# A nanobody against a Gp49-like protein

The target was a Gp49-like protein of the PF05973 family, from Eubacteriales. Its binding site spanned several strands, their connecting loops and parts of the flanking helices. The binder was a 116-residue nanobody, numbered sequentially along its chain rather than by an antibody scheme, as was the target.

Target sequence: MYNIYFYKDKDGKEPVAEYIIGLSDKKDKDSRIKLNKIRDYIKVLSEYGTKAGEPYLKHLDGDIWELRPLRDRILFVGWKNGSFVLLHQFMKKTQKTPKREIEKAKRELSDLIERGMNYE

Starting nanobody: QVQLVESGGGLVQPGGRLRLSCAASGFIFSISSMQWYRQSPGTERELVAAIFGLNGYTDYGDSVKGRFTISRDNAKTTVYLEMNSLKPEDTATYYCSAGYGGTQYWGRGTQVTVSS

Folding the sequences together gives this model.
Amino acid sequence: MYNIYFYKDKDGKEPVAEYIIGLSDKKDKDSRIKLNKIRDYIKVLSEYGTKAGEPYLKHLDGDIWELRPLRDRILFVGWKNGSFVLLHQFMKKTQKTPKREIEKAKRELSDLIERGMNYE
Amino acid sequence: QVQLVESGGGLVQPGGRLRLSCAASGFIFSISSMQWYRQSPGTERELVAAIFGLNGYTDYGDSVKGRFTISRDNAKTTVYLEMNSLKPEDTATYYCSAGYGGTQYWGRGTQVTVSS
């Protein structure tokens, strides 16, 4: 079992958590389907880690991995003490993850390292 | 150009040990997660072990935990898999893997056979 944490930037914002809350506040069918799938895939990551493999997750670049619920993509990194940190979400528009999203995730990881974040 | 070259596979008796190596190039090795996968005929490829660039944190498949150890040498840009207490069910082709630029790359693989 792996602990799952949400990245919090230096301004106190949590991109993934805020996206999930936004989905839970909406009443439409599509938001409910997205929310359920995201929860299922986070549970898979918590239970199996990176060994869950495709179709759930994929290694992208450096330490950046991506969780793949439907058309949502959640970039994440392995962290201390058997944990994962979910960095940010974007919607898939092409088959290949955009370079800008990978670069953003690398900046988020650098921020985690610089601030020495301890989760728990 | 990403290149991953495995070596160290072979035939070994049950209870034996092997050490696999994967020489890597074409990306910044020291900040990259590296993985070992394996595949037996008629099965899907499965993750055996992963090692993260950040502090060298490691993750293992349940069937190999406690018996296998992944490690890395950043100066040699090489990842290792130390396999102890080998069992016949560990027989497979072992692949080194890494993601770069949004693509997951694979070596050719090295065969490990555990048999009397």

All structures and binding effects described here were computed, and none should be taken as an experimental finding. Each design made replacements in the parent, meaning the best nanobody up to that point, and was compared with it.

## CDR2 and CDR3 along the target's strands

The first design was L54F/Y57D, in CDR2. Leu54 had touched the target's Ile113 and made a backbone hydrogen bond to its Asp63, while Tyr57 had rested on target Gly82. The complex was predicted to be less tight than the parent's. It could not be modelled reliably, so the blame could lie with the added bulk, the exchange of a ring for a charge, or both.

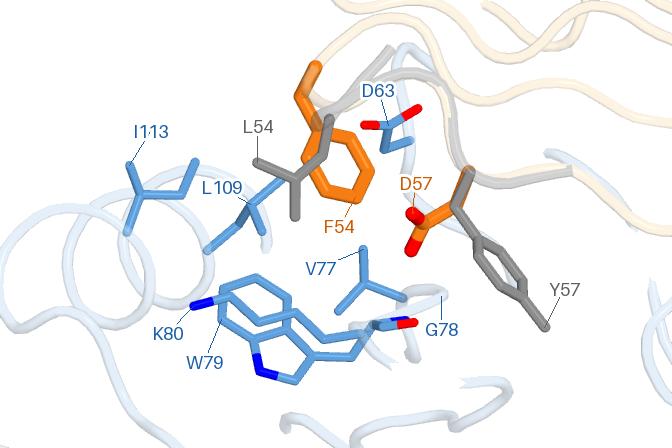
L54F/Y57D overlaid on the parent's pose near target Asp63, Trp79 and Ile113, with old side chains gray, new ones orange and target residues blue. Throughout, dashed lines are the polar contacts of just the one model drawn; some don't hold up in repeat predictions, and the text doesn't count them.

G102M/T103S altered CDR3. The Gly102 backbone had hydrogen-bonded to target Lys58 and Leu60, and Thr103 had grazed target Leu60 and Lys96. Predicted binding was impaired. The variant's placement was uncertain, and neither replacement could be singled out.

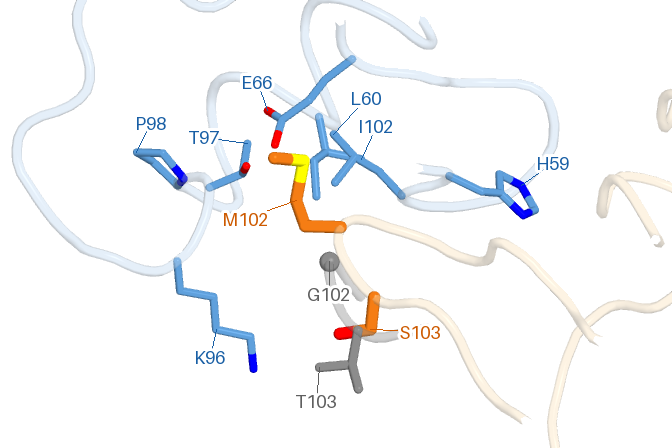
G102M/T103S overlaid on the parent's pose near target Leu60, Lys96 and Ile102.

D59G removed a CDR2 side chain that had hydrogen-bonded to target Tyr2 and Thr50, including the latter's backbone. Taken on its own, it appeared to disfavor binding in the model. No dependable pose emerged, but glycine has no carboxylate to accept those bonds, so a polar anchor was probably lost.

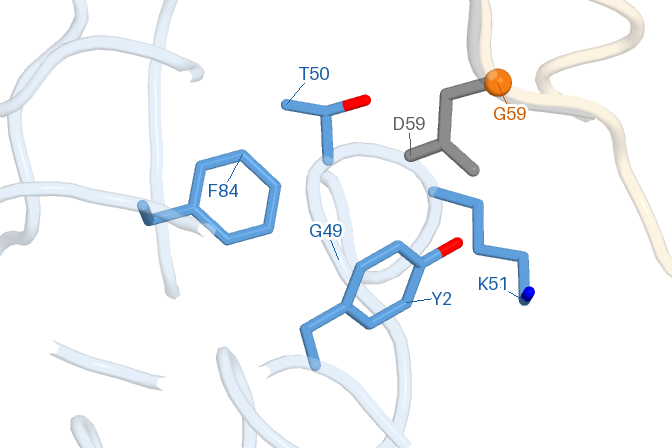
D59G overlaid on the parent's pose near target Tyr2, Thr50 and Lys51.

L54V shortened the leucine lying against target Ile113. Its predicted effect on binding was roughly neutral. The pose was uncertain, though the result suggested that a smaller aliphatic side chain could serve here.

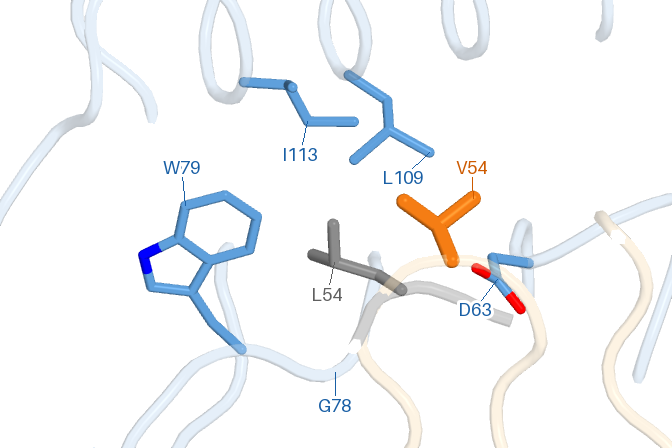
L54V beside target Asp63, Trp79, Leu109 and Ile113.

G99S/G102I replaced CDR3 glycines whose backbones had bonded to the target, Gly99 to His59 and Gly102 to Lys58 and Leu60. The pair made the binder less sticky in the prediction, and left it without a trustworthy pose. Either new side chain might have hindered the close approach that backbone pairing requires.

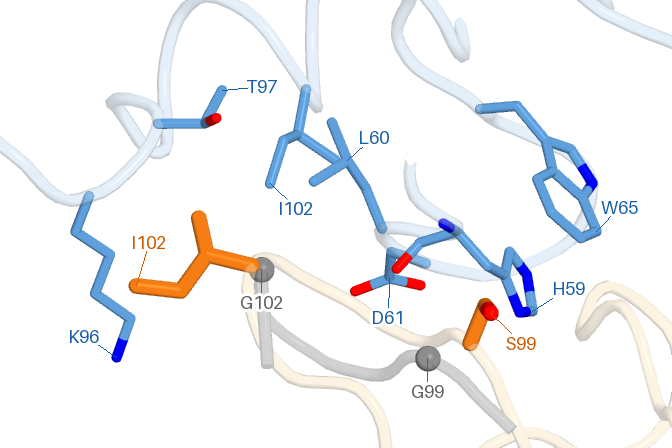
G99S/G102I overlaid on the parent's pose near target His59, Leu60 and Ile102.

G99M changed only the glycine bonded to target His59. This complex was predicted to hold less tightly than the parent's. Its geometry was unresolved, but the result suggested little room for a side chain at position 99.

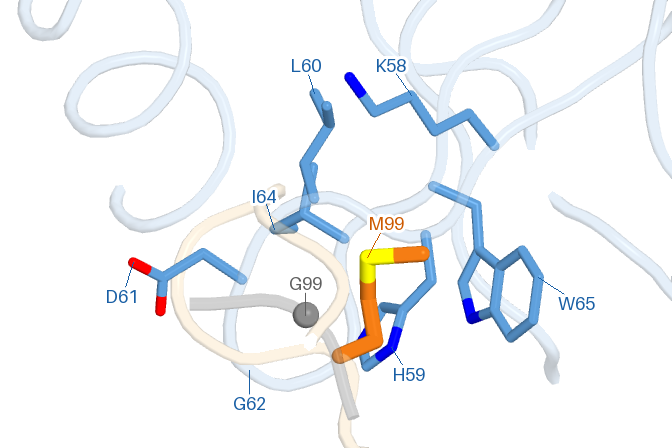
G99M overlaid on the parent's pose near target His59, Leu60 and Trp65.

## CDR1 and the CDR3 loop

I31T replaced a CDR1 isoleucine that had only brushed target Gly62 and Asp63. Predicted binding was greatly improved, and this design became the parent. Thr31 was just as peripheral, but the binder's Ser33 gained a hydrogen bond to target Trp65, and its Tyr57 reached target Phe84. A small polar residue may have let the loop settle better, although its own contacts did not explain so large a gain.

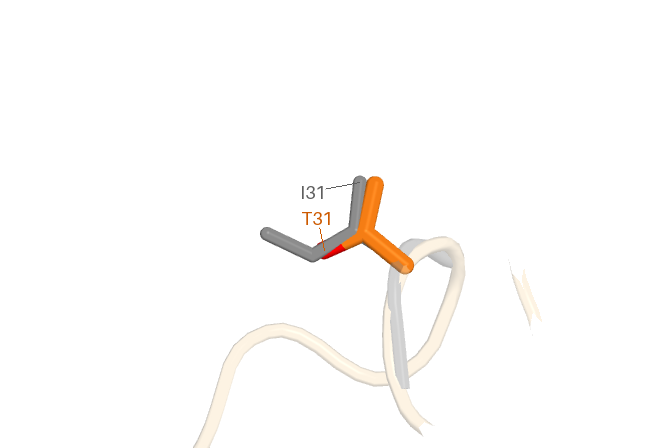
I31T, with no target residue close enough to be drawn.

G102E put an acidic side chain on the glycine whose backbone had paired with target Lys58 and Leu60. Alone, it was computed to disfavor binding. Glu102 lay against target Leu60, Thr97 and Ile102, but the backbone hydrogen bonds were gone. Since the designs carrying methionine or isoleucine here had also fared worse, the likely problem was the loss of glycine's compactness or flexibility, more than the charge.

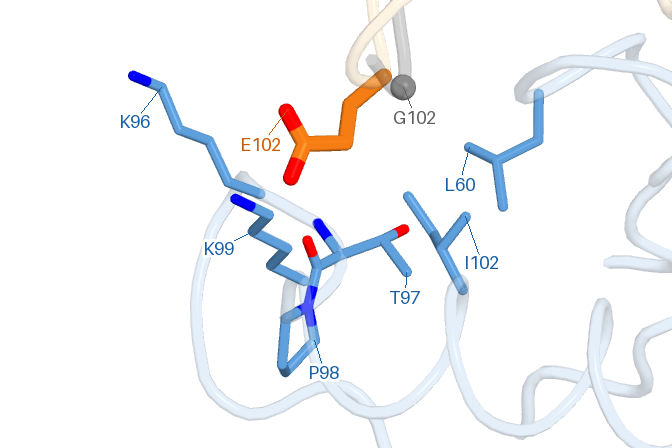
G102E beside target Leu60, Lys96, Thr97 and Ile102.

A98G removed a methyl group at the base of CDR3, where alanine had made marginal contact with target His59. The predicted effect was negative. The binder's Gly101 gained a backbone bond to target Lys96, but Ser33 lost its hold on target Trp65, and Phe52 left target Thr50. The methyl may have supported the neighboring loops.

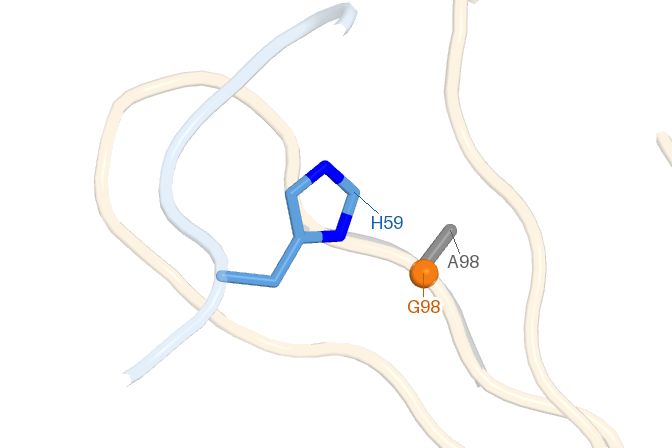
A98G beside target His59.

G101L added bulk to a glycine whose backbone had bonded to target Asp61. The modelled binder was no more or less sticky, and the parent was kept. Leu101 retained that bond and added one to target Lys96. Elsewhere, Leu47 gained contact with target Thr50, while Phe52 and Tyr57 lost target Val77 and Phe84, respectively. These shifts apparently balanced out.

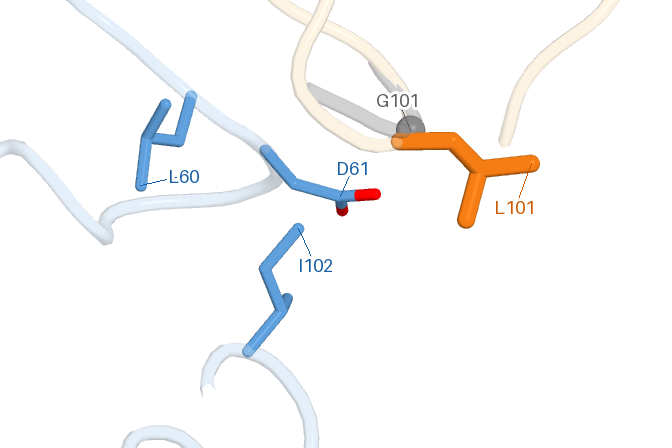
G101L beside target Leu60, Asp61 and Ile102.

## The CDR2 face

Y57F removed the hydroxyl from a ring that had leaned on target Tyr2 and Phe84. The complex was predicted to be tighter, and the design became the parent. Phe57 kept those contacts and also met target Gly78 and Gly82, while the binder's Thr31 gained a backbone bond with target Asp63. A fully nonpolar ring probably sat more comfortably among these aromatic residues and glycines.

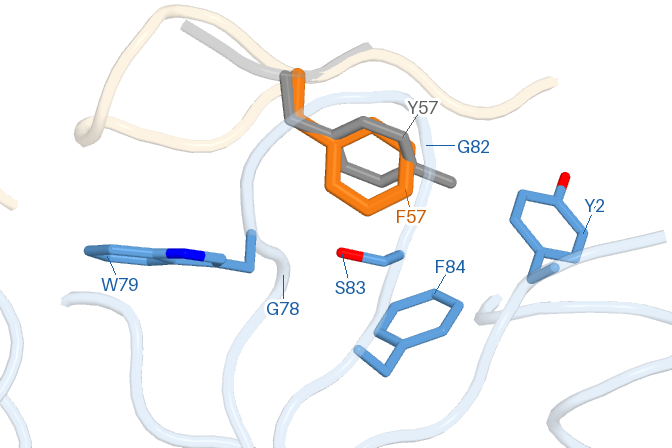
Y57F beside target Tyr2, Gly78, Gly82 and Phe84.

A50Y placed a large ring where alanine had scarcely reached target Thr50 and Trp65. Predicted binding was severely impaired. Tyr50 pressed against target Thr50, but the binder's Phe52 lost that residue, Phe57 lost target Phe84, and Thr31 lost its bond to target Asp63. The binder's Lys65 also came near the like-charged target Lys51. The ring probably wedged the surfaces out of alignment.

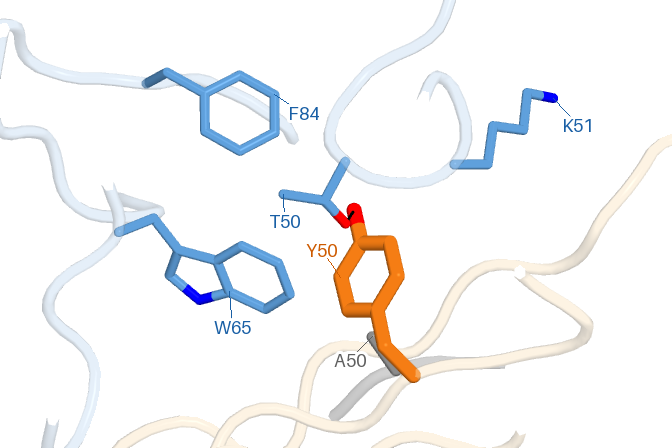
A50Y beside target Thr50, Lys51, Trp65 and Phe84.

L54V/N55T changed adjacent residues. In this parent, Leu54 had touched target Trp79 and Ile113 and bonded through its backbone to target Asp63, whereas Asn55 had merely skimmed target Lys80. Together, the replacements appeared to favor binding in the model, and both were carried forward. Val54 kept the backbone bond and lay against target Asp63 and Ile113. Thr55 touched target Trp79 and hydrogen-bonded to target Asp63 and the Gly78 backbone, although Phe52 lost target Thr50. The earlier neutral result for L54V hinted that threonine mattered, but it came from a different parent, and N55T was never tried alone.

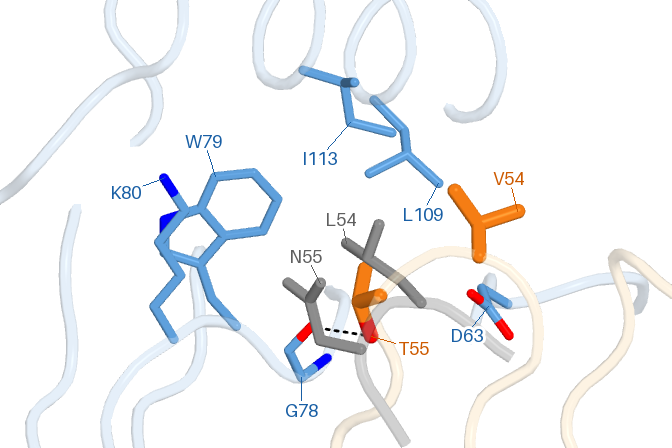
L54V/N55T beside target Asp63, Gly78, Trp79 and Ile113.

## The CDR3 backbone and the aromatic contacts

G101P introduced a rigid residue where the glycine backbone had bonded to target Asp61. The predicted effect was strongly negative. Pro101 touched target Asp61 without bonding to it, and the binder's Gly102 lost its bonds to target Lys58 and Leu60. Because leucine had been tolerated, the likely cause was proline's constrained backbone and missing amide hydrogen, rather than size.

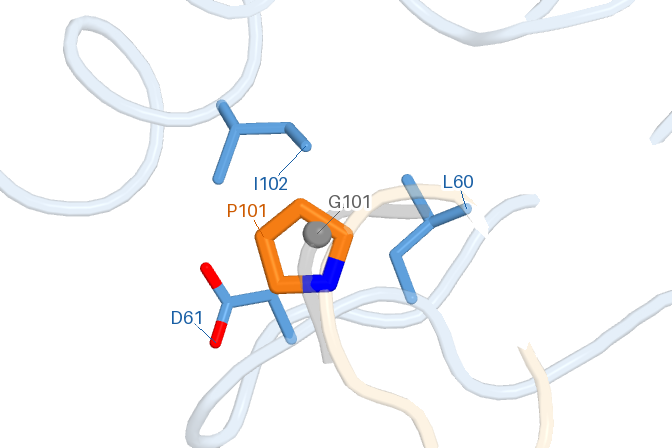
G101P beside target Leu60, Asp61 and Ile102.

G99R put a long, positive side chain on the glycine bonded to target His59. In the prediction it made the binder far less sticky, and no reliable pose was found. Together with the methionine and serine designs, this pointed to crowding, possibly worsened by repulsion from target Lys58.

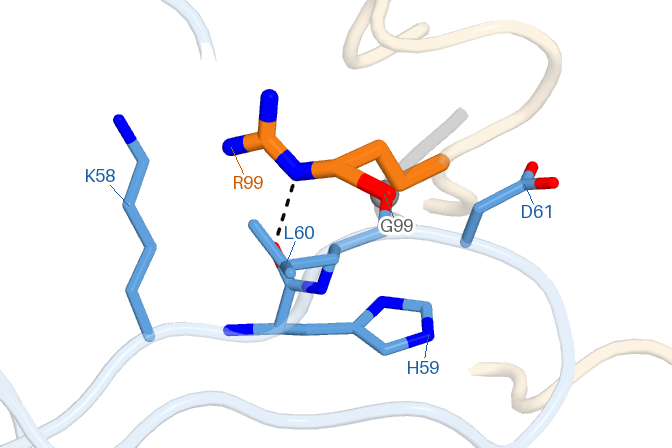
G99R beside target Lys58, His59, Leu60 and Asp61.

F52L replaced a CDR2 ring that had spanned target Asp63, Trp65, Val77 and Gly78. The complex was predicted to be much less tight than the parent's. Leu52 no longer reached target Trp65 or Val77. The binder's Thr55 also lost its hydrogen bonds, and Leu47 lost target Thr50. The broad, flat ring had probably both filled this surface and positioned the rest of the loop.

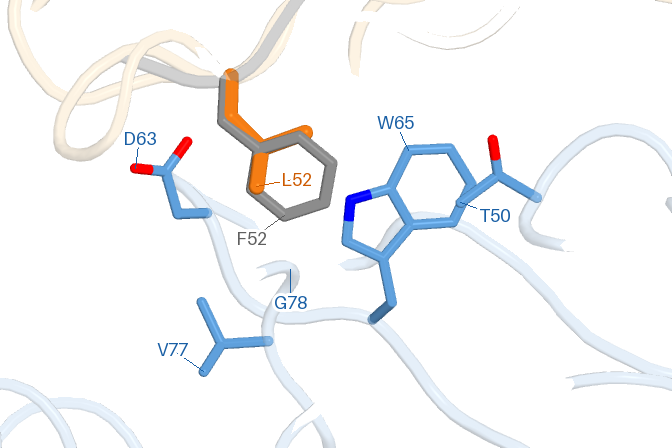
F52L beside target Asp63, Trp65, Val77 and Gly78.

Y100K swapped a ring for a positive charge at a CDR3 residue paired, backbone to backbone, with target Leu60. Predicted binding was essentially unchanged, and the parent was kept. Lys100 made the same bond, suggesting that the main chain did the work here.

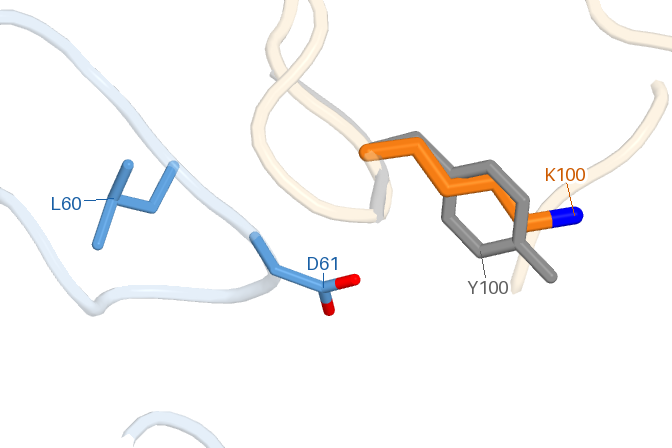
Y100K beside target Leu60 and Asp61.

Q104E acidified a CDR3 glutamine that had lightly touched target His59. On its own it appeared binding-neutral in the model, and it was not carried forward. Glu104 met target Lys58 but also approached the negative target Glu54. The binder's Asp59 gained a salt bridge to target Lys51 and Phe52 regained target Thr50, while Thr31 lost its bond to target Asp63. Gains and losses seemingly cancelled.

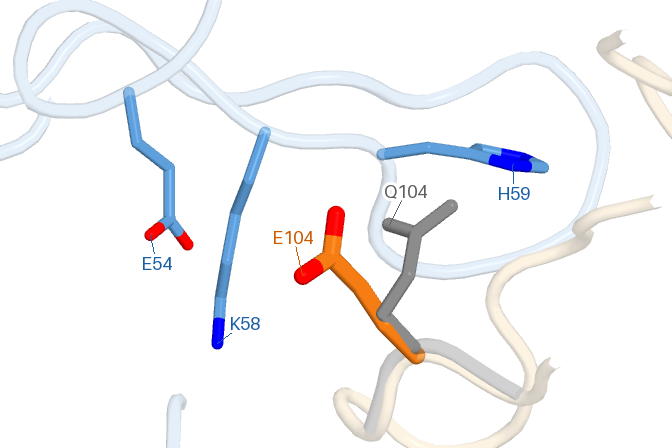
Q104E beside target Glu54, Lys58 and His59.

## What the target wants from a binder

The best design was I31T/L54V/N55T/Y57F. It had a confidently modelled interface and was predicted to bind far better than the starting nanobody.

Final nanobody: QVQLVESGGGLVQPGGRLRLSCAASGFIFSTSSMQWYRQSPGTERELVAAIFGVTGFTDYGDSVKGRFTISRDNAKTTVYLEMNSLKPEDTATYYCSAGYGGTQYWGRGTQVTVSS

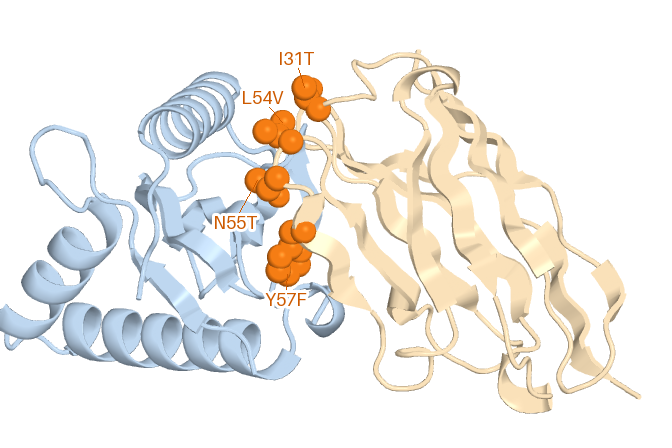
The whole final complex, with the target pale blue, the binder pale orange and the side chains that differ from the start as orange spheres.

The predictions favored a CDR2 with phenylalanine at 52, against target Trp65 and Val77, and at 57, against target Tyr2 and Phe84. They also favored compact Val54 and Thr55 as a pair near target Asp63, and Asp59 as a polar anchor to target Tyr2 and Thr50. In CDR1, threonine was preferred to isoleucine at 31. The binder's Ser33 and Gln35 bonded around target His59, Asp63 and Trp65, and its Asp62 formed a salt bridge with target Lys51, but these were never varied.

CDR3 held target Lys58 through Asp61 mainly by its backbone. The predictions favored keeping glycine at binder positions 99 and 102 and alanine at 98, while tolerating lysine at 100, leucine at 101 and glutamate at 104. They argued most strongly against proline at 101, arginine at 99, a bulky ring at 50 and giving up the ring at 52.